# Recognizing a Charged Helical Surface on a YhbY Family Protein

Charged side chains are awkward partners, because water already solvates them well and a binder must replace whatever solvation it removes. The site considered here, on a YhbY family RNA-binding protein from Thermoplasmata, mixes glutamates and an arginine with small nonpolar patches, spread over helices and loops. The binder is a nanobody. All structures and binding effects described here are predicted by computation, and none is measured in a laboratory.

Target sequence: MNKKTIKNIKGRAQPLEPSIHIGKEGITENIVAEVSKQLKKHKIVKVRLLQNMEMDRREAGVRLAEAADAIMIEVRGRTVVLAKK

Starting nanobody: QVQLVESGGGLVQPGGSLRLSCAASGFTSSAFPTGWFRQDPGKEREFVAALDGFDGSTAYADSVKGRFTISRDNAKNTLYLQMNNPKPEDTAVYYCARSNNIRGPLTLERANYWGQGTQVTVSS

The predicted pose of the binder on its target:
């Protein structure tokens, strides 16, 4: 994915509210399925990593992207933006 | 419907080799931890080997290190356990297991899906 496309996706993601939340149970199969569904429908998804999630935020973003066969666009604070491949 | 099916068990001579297979179906992602456990009658299942679904890193019980190798073929959705130089104490029912969650390493407590098991008998 080129630099222009990433910048465009970040701009489109900025006003979005997180539609998926990950907490104590970690990255579950249901969460991965919902991420995939949102990406199919909207091409972009914003995910909130709740404070009680024990996994490192950057690690969570990378693992979620791999599990959902998605592109990790950014990790900012406790939010992760993913895009459809 | 998700399913794990082990195969490849049987009788093996000490010092020989045997490869177990675990065919996975119905799962949507290979990123989840998977591995092998084994059980003697009347005992709890014990950890044998695990594979991280993301980076492919492996972990082994001390009793099998250097003799057993866990591996995976994602194209076939199949997990393997290569058992080299087996010993009589490796005789057990071997189970394939998988977590439904990426929280940490695969443990007995974190295993949510199990196969039916395959018997391995190492002749004495």
């Amino acid at each position: 994915m080129n630099k222009k496309t990433i910048k465009n996706i970040k701009g489109r993601a900025q006003p979005l509210e997180p539609s998926i939340h990950i907490g104590k149970e970690g990255i579950t199969e249901n969460i991965v399925a919902e991420v995939s569904k949102q990406l199919k429908k909207h091409k972009i998804v914003k995910v909130r990593l709740l404070q009680n999630m024990e996994m490192d935020r950057r690690e969570a973003g990378v693992r979620l992207a791999e599990a959902a066969d998605a592109i990790m666009i950014e990790v900012r604070g406790r939010t992760v933006v993913l895009a459809k491949k | 419907q998700v399913q794990l099916v082990e195969s490849g068990g049987g009788l093996v001579q000490p010092g020989g080799s045997l490869r177990l297979s675990c065919a996975a179906s119905g799962f949507t992602s290979s990123a989840f931890p998977t591995g092998w456990f084994r059980q003697d009658p009347g005992k709890e299942r014990e950890f044998v080997a695990a594979l991280d679904g993301f980076d492919g890193s492996t972990a082994y019980a001390d009793s099998v290190k250097g003799r057993f190798t866990i591996s995976r073929d994602n194209a076939k959705n199949t997990l393997y356990l290569q058992m080299n130089n087996p010993k009589p104490e490796d005789t057990a029912v071997y189970y394939c297991a998988r977590s439904n969650n990426i929280r940490g390493p695969l443990t007995l407590e974190r295993a949510n899906y199990w196969g039916q098991g395959t018997q391995v008998t190492v002749s004495s």

Residues are numbered sequentially along each chain, without an antibody numbering scheme. Each trial mutates the nanobody's best design so far, the incumbent, and is compared with it.

## The three binding loops

Trial 1 changes Ser30 to Arg and Phe32 to Tyr in CDR1, and Arg103 to Lys in CDR3. Ser30 has no lasting contact, Phe32 rests on the target's Thr28, Glu29 and Val32, and Arg103 lies against target Glu25. Predicted binding is greatly reduced. No reliable binding mode emerges, so contacts cannot show which mutation or combination is responsible.

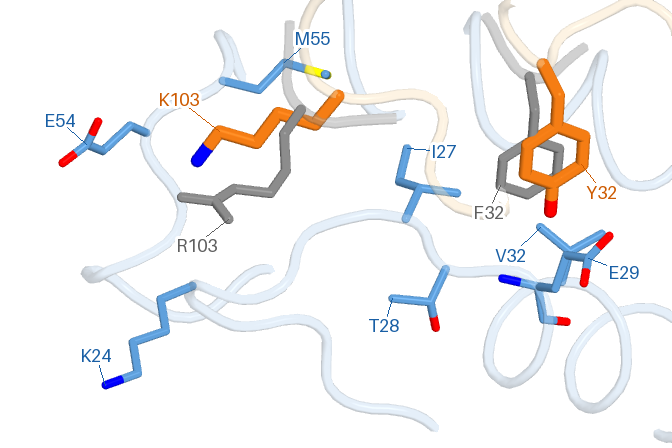
Phe32 to Tyr and Arg103 to Lys near target Thr28, Glu29 and Val32, with old side chains gray, new ones orange and target residues blue. The close-ups each come from a single predicted structure, whose polar contacts are dashed; some don't hold up in repeat predictions, and the text doesn't count them.

Trial 2 combines Phe32 to Gly, Asp52 to Arg and Leu106 to Phe. Phe32 covers the patch just described, Asp52 in CDR2 forms a salt bridge with target Arg63, and Leu106 in CDR3 has no regular partner. Predicted affinity decreases sharply, and the nanobody's placement is uncertain. Removing a ring and setting one arginine opposite another are both plausible costs.

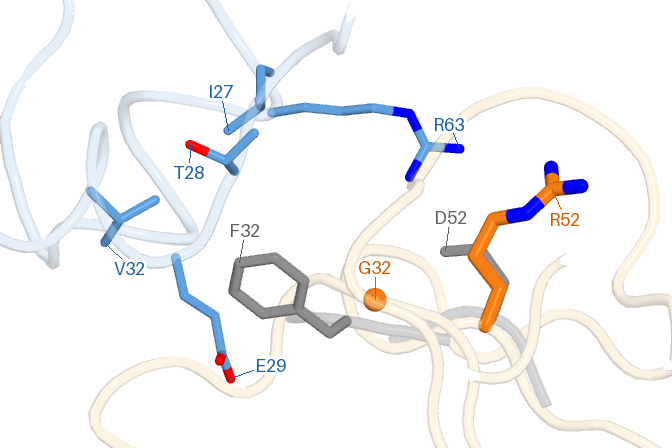
Phe32 to Gly and Asp52 to Arg, laid onto the earlier design's pose, with target Glu29, Val32 and Arg63.

Trial 3 makes Ser30 to Arg, Ile102 to Val and Arg103 to Lys. Ser30 is free of the target and Arg103 touches its Glu25. Ile102, in CDR3, pairs backbone to backbone with target Ile27 and leans on Ile27 and Arg63. The modelled interface improves greatly, and this design becomes the incumbent.

Val102 keeps those contacts and adds a backbone hydrogen bond to Arg63. Lys103 lies along the target's Met55, Glu59 and Arg63, forming a salt bridge with Glu59 despite the positive Arg63 nearby. Arg30 finds no stable partner. Elsewhere, the binder's Asp55 pairs with target Arg63 and its Asn112 hydrogen-bonds to target Glu29, while its Ser29 loses a hydrogen bond to target Ala67. The smaller valine may let the loop seat better, though no mutation is isolated.

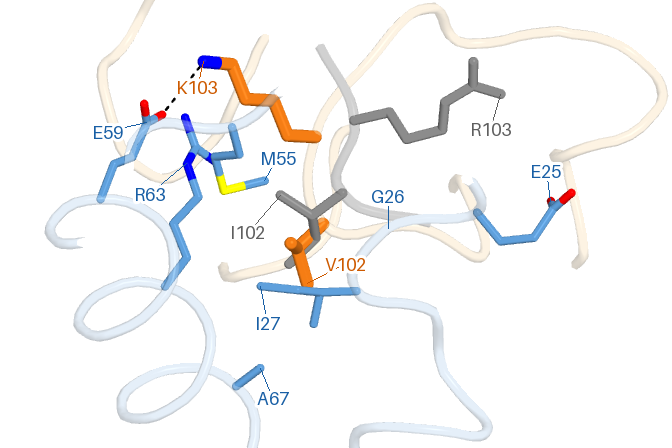
Ile102 to Val and Arg103 to Lys with target Ile27, Met55, Glu59 and Arg63.

Trial 4 introduces Phe32 to Gly, Val102 to Ile and Lys103 to Leu. Phe32 now touches target Glu29 and Val32, while Val102 and Lys103 hold their newly described contacts. The combination is expected to reduce affinity severely. The model yields no dependable complex, perhaps because the ring and the lysine's charge disappear together.

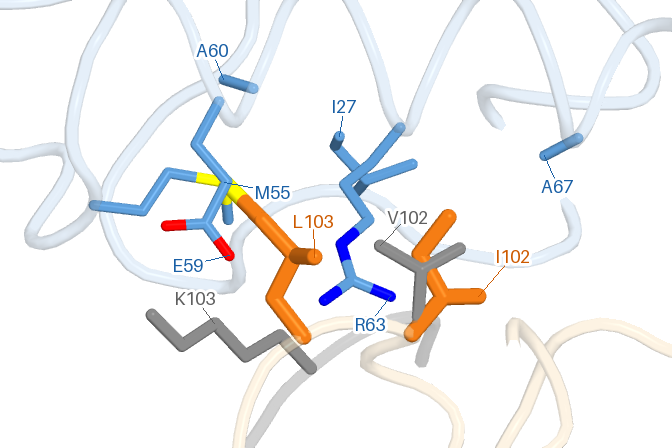
Val102 to Ile and Lys103 to Leu with target Ile27, Met55, Glu59 and Arg63.

## CDR2 and the target's Arg63 helix

Trial 5 changes Asp52 to Met, Phe54 to Leu and Val102 to Ile. All three original residues touch target Arg63; Phe54, in CDR2, also spans target Val62 and Glu66, and Val102 pairs with target Ile27. The modelled interface deteriorates badly. Met52 has no consistent contact, Leu54 reaches only Glu66, and Ile102 lacks the backbone pairing. The binder's Asp55 also releases Arg63. New CDR1 contacts apparently cannot make up for losing both salt bridges to that arginine.

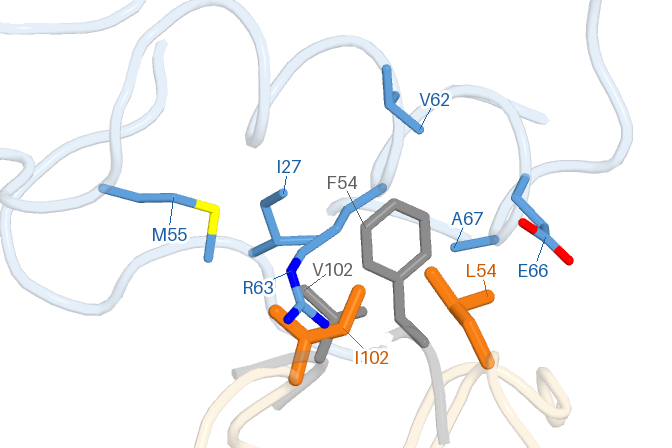
Phe54 to Leu and Val102 to Ile with target Ile27, Val62, Arg63 and Glu66.

Trial 6 makes one mutation, Phe54 to Arg, replacing the ring that lies across target Val62, Arg63 and Glu66. Predicted binding is reduced. Arg54 gains a salt bridge with Glu66 and still touches Arg63, but it leaves Val62, and the binder's Asp52 and Asp55 both lose their bridges to Arg63. One new ion pair seems poor compensation for disturbing this network.

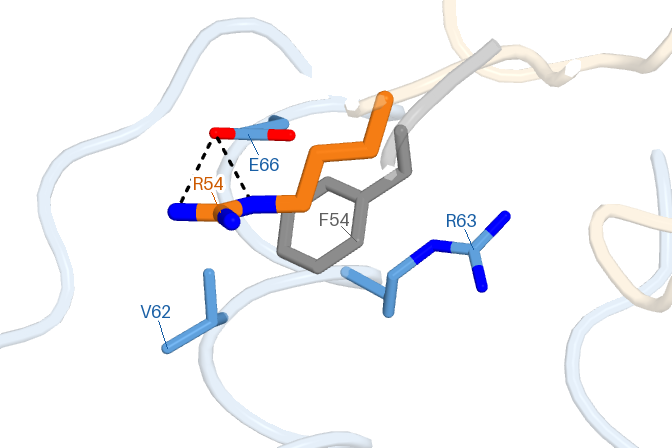
Phe54 to Arg with target Val62, Arg63 and Glu66.

## Around the target's Glu29 and Glu66

Trial 7 changes Arg98 to Asp in CDR3, where the arginine forms a salt bridge with target Glu29. Predicted affinity decreases steeply, and no credible docking is found. The likely cause is that an attractive pair gives way to two carboxylates, which repel.

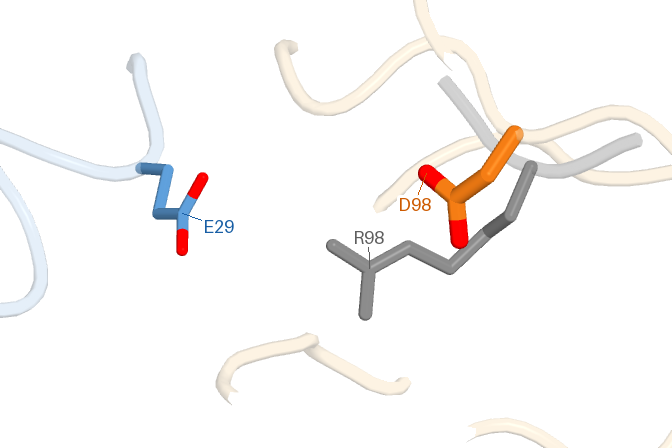
Arg98 to Asp with target Glu29.

Trial 8 brings together Asn101 to Gly, Val102 to Ser and Tyr113 to Phe, all in CDR3. Asn101 hydrogen-bonds to the backbone of target Glu25, Val102 sits against target Ile27 and Arg63, and Tyr113 hydrogen-bonds to target Glu29. Predicted binding is much reduced, with no trustworthy geometry to inspect. The loop gives up an amide, a nonpolar branch and a hydroxyl, and any of these losses could matter.

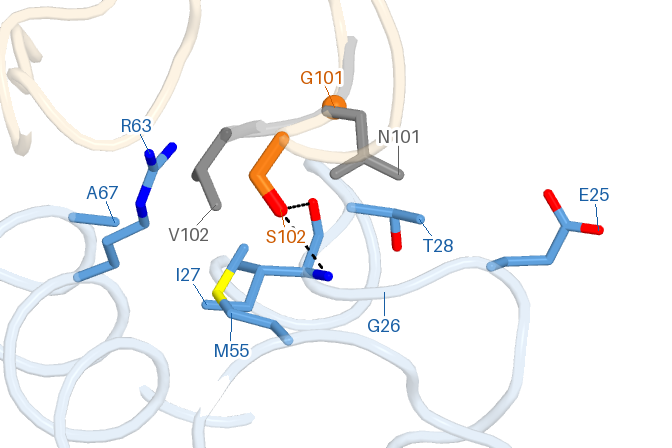
Asn101 to Gly and Val102 to Ser with target Glu25, Ile27 and Arg63.

Trial 9 changes Phe54 to Ser, at the contact with target Val62, Arg63 and Glu66. This is expected to reduce affinity greatly. Serine only grazes Arg63 and Glu66, and the bridge from binder Asp55 to Arg63 is lost. Taken with the arginine variant, this suggests that the helix favors a broad nonpolar face, which may also steady neighboring ion pairs.

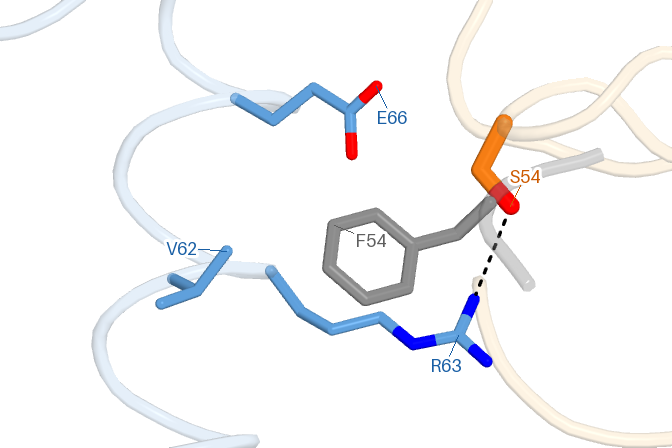
Phe54 to Ser with target Val62, Arg63 and Glu66.

Trial 10 changes Arg98 to Asn, putting a neutral amide in place of the partner of target Glu29. The modelled interface deteriorates severely, and the complex is left undefined. Asparagine brings no repulsion, so the arginine's charge or reach probably matters in itself.

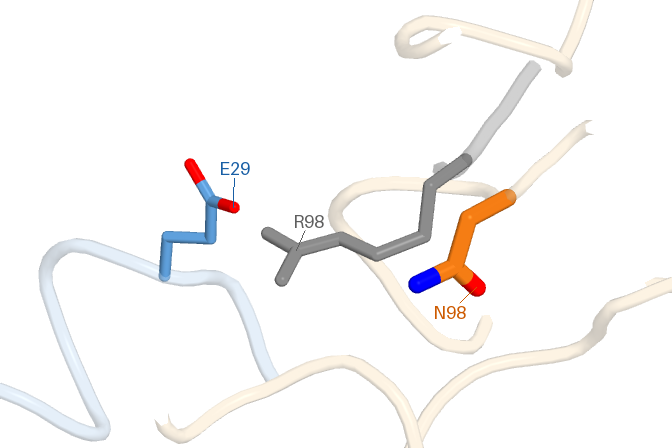
Arg98 to Asn with target Glu29.

Trial 11 makes Ser29 to Thr, Arg30 to Leu and Arg98 to Tyr. In CDR1, Ser29 just brushes target Ala67 and Arg30 has no fixed partner, while Arg98 bridges to target Glu29. Predicted affinity decreases greatly, again without a reliable binding mode. Losing Arg98 could suffice, judging by the two single mutations there, but the CDR1 changes may contribute.

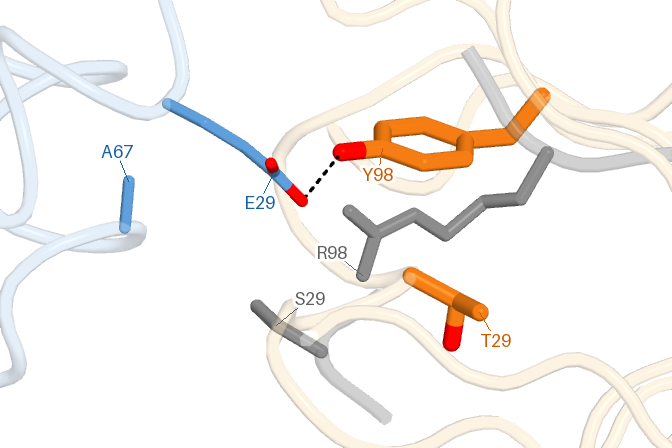
Ser29 to Thr and Arg98 to Tyr with target Glu29 and Ala67.

## The target's Met55 and Glu59

Trial 12 combines Phe54 to Ser, Asp55 to Gly and Lys103 to Tyr. Phe54 covers the target helix around Arg63, Asp55 pairs with that arginine while lying near the like-charged Glu59, and Lys103 bridges to Glu59. Predicted binding is strongly reduced. Ser54 scarcely reaches Arg63, Gly55 contacts nothing consistently, and Tyr103 lies on target Met55 and Glu59 without a salt bridge. Ser54 is already costly alone, so the share of the others is unclear.

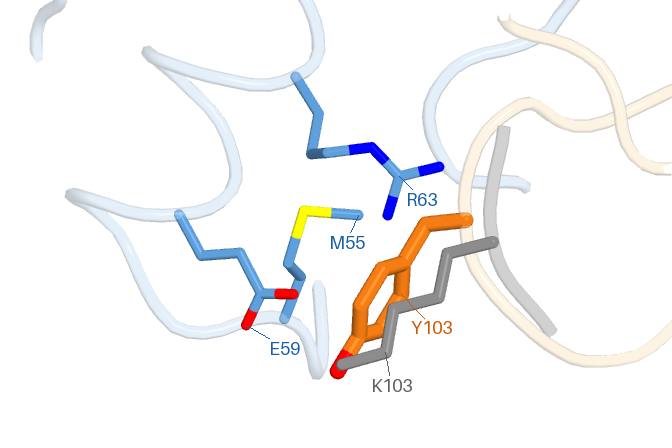
Lys103 to Tyr with target Met55, Glu59 and Arg63.

Trial 13 changes Arg30 to Ser, Asp52 to Tyr and Lys103 to Leu. Arg30 is unengaged, while Asp52 and Lys103 pair with target Arg63 and Glu59, respectively. The modelled interface deteriorates markedly. Ser30 and Tyr52 make no lasting contact, and Leu103 settles against target Ile27, Met55 and Arg63. The binder's Asp55 loses its bridge too, and its Phe54 slips off target Val62 and Glu66. Nonpolar contact evidently does not replace these interactions.

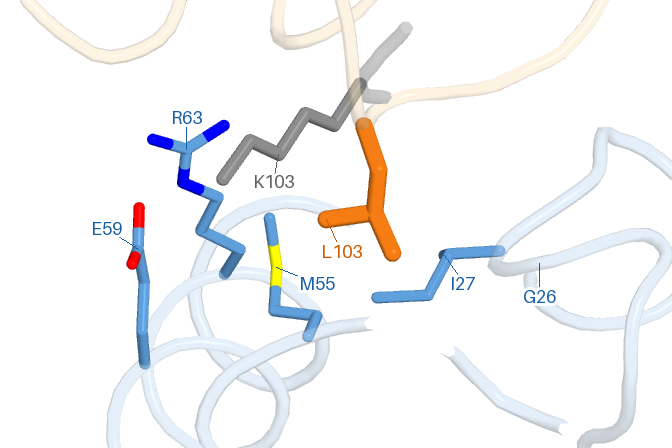
Lys103 to Leu with target Ile27, Met55, Glu59 and Arg63.

Trial 14 changes only Lys103 to Pro, removing the chain that runs along target Met55, Glu59 and Arg63. A large decrease in affinity is predicted. Proline touches only Met55, and the binder's Val102 and Asp55 both lose their hold on Arg63. Missing charge and a constrained backbone could each contribute.

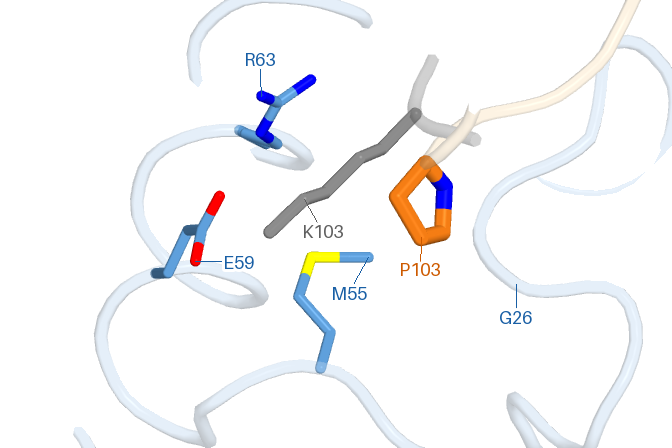
Lys103 to Pro with target Met55, Glu59 and Arg63.

## CDR1 and the rim of the site

Trial 15 changes Phe32 to Tyr, where the ring touches target Glu29 and Val32. Predicted binding is improved, and the variant becomes the incumbent. Tyr32 keeps Glu29 and exchanges Val32 for target Ala67. The binder's Arg30 now forms a salt bridge with target Glu66, which its Ala31 also touches. No hydrogen bond from the new hydroxyl appears, so the benefit may come from repositioning CDR1. Trial 1 contains the same tyrosine but differs in having Ile102, which suggests that context matters.

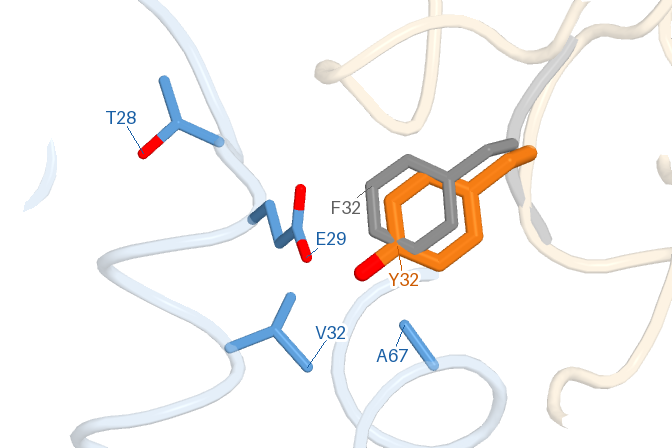
Phe32 to Tyr with target Glu29, Val32 and Ala67.

Trial 16 makes Ala31 to Asn, Thr34 to Met and Asn112 to Ala. In CDR1, Ala31 rests on target Glu66 and Ala67, and Thr34 has no regular contact; in CDR3, Asn112 hydrogen-bonds to target Glu29. The set is expected to enhance affinity, and all three are carried forward. Asn31 keeps the same neighbors, Met34 stays clear of the target, and Ala112 only skims Glu29, against which the binder's Asn100 now rests. These contacts do not explain the gain.

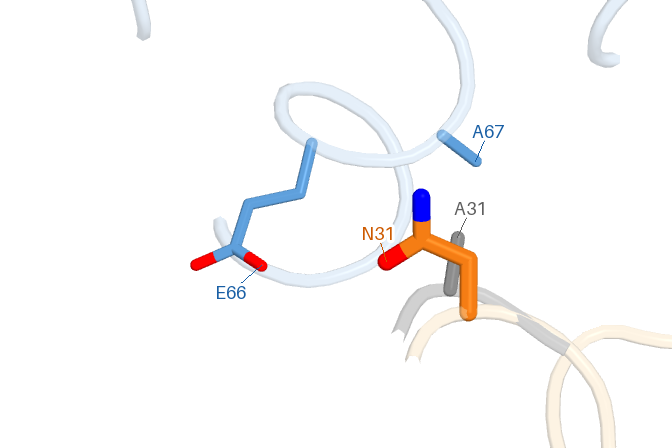
Ala31 to Asn with target Glu66 and Ala67.

Trial 17 changes Arg30 to Ser, removing the partner in a salt bridge with target Glu66. Predicted binding is essentially unchanged, and the incumbent stays. Ser30 has no stable contact, and the binder's Phe54 also leaves Glu66. An ion pair at the rim may earn little more than it costs in desolvation.

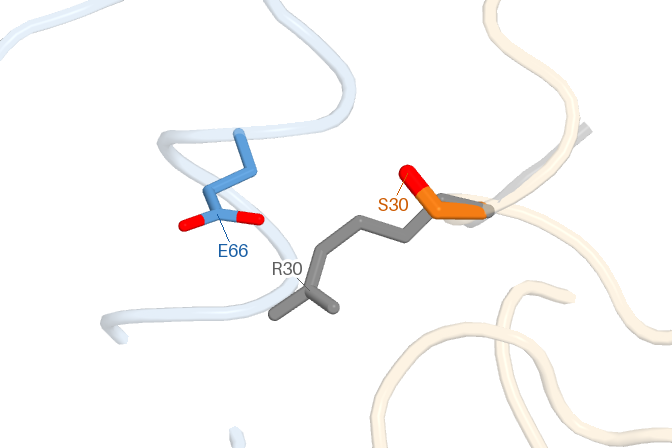
Arg30 to Ser with target Glu66.

## The assembled interface

The best design overall comes from trial 16 and carries Arg30, Asn31, Tyr32, Met34, Val102, Lys103 and Ala112. Its interface is modelled with confidence, and its predicted binding is far better than that of the starting nanobody.

Final nanobody: QVQLVESGGGLVQPGGSLRLSCAASGFTSRNYPMGWFRQDPGKEREFVAALDGFDGSTAYADSVKGRFTISRDNAKNTLYLQMNNPKPEDTAVYYCARSNNVKGPLTLERAAYWGQGTQVTVSS

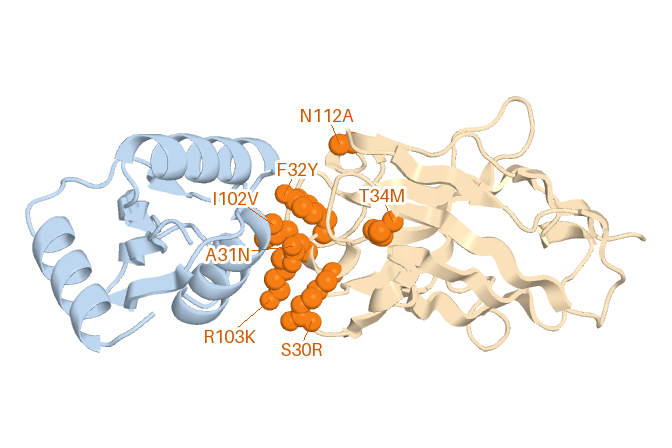
The whole final complex, with the target pale blue, the binder pale orange and side chains that differ from the start as orange spheres.

The predictions favor matched charges arranged around compact nonpolar contacts. Target Glu29 calls for a long, positive side chain at binder position 98, accompanied by the hydrogen bond from Tyr113. Target Glu59 suits Lys103, whose chain also lies along target Met55. Target Arg63 is met by the carboxylates of binder Asp52 and Asp55, although neither is tested alone. Beside them, Phe54 supplies a broad ring across the helix, and the small, branched Val102 sits where the CDR3 backbone pairs with target Ile27. With that valine present, tyrosine is preferred to phenylalanine at binder position 32.

The predictions argue against neutralizing or reversing the charge at 98, making 54 small or charged, and putting proline at 103. Combinations that strip several salt bridges also fare poorly, even when they add nonpolar contact. The rim appears more tolerant, with arginine and serine serving about equally at binder position 30.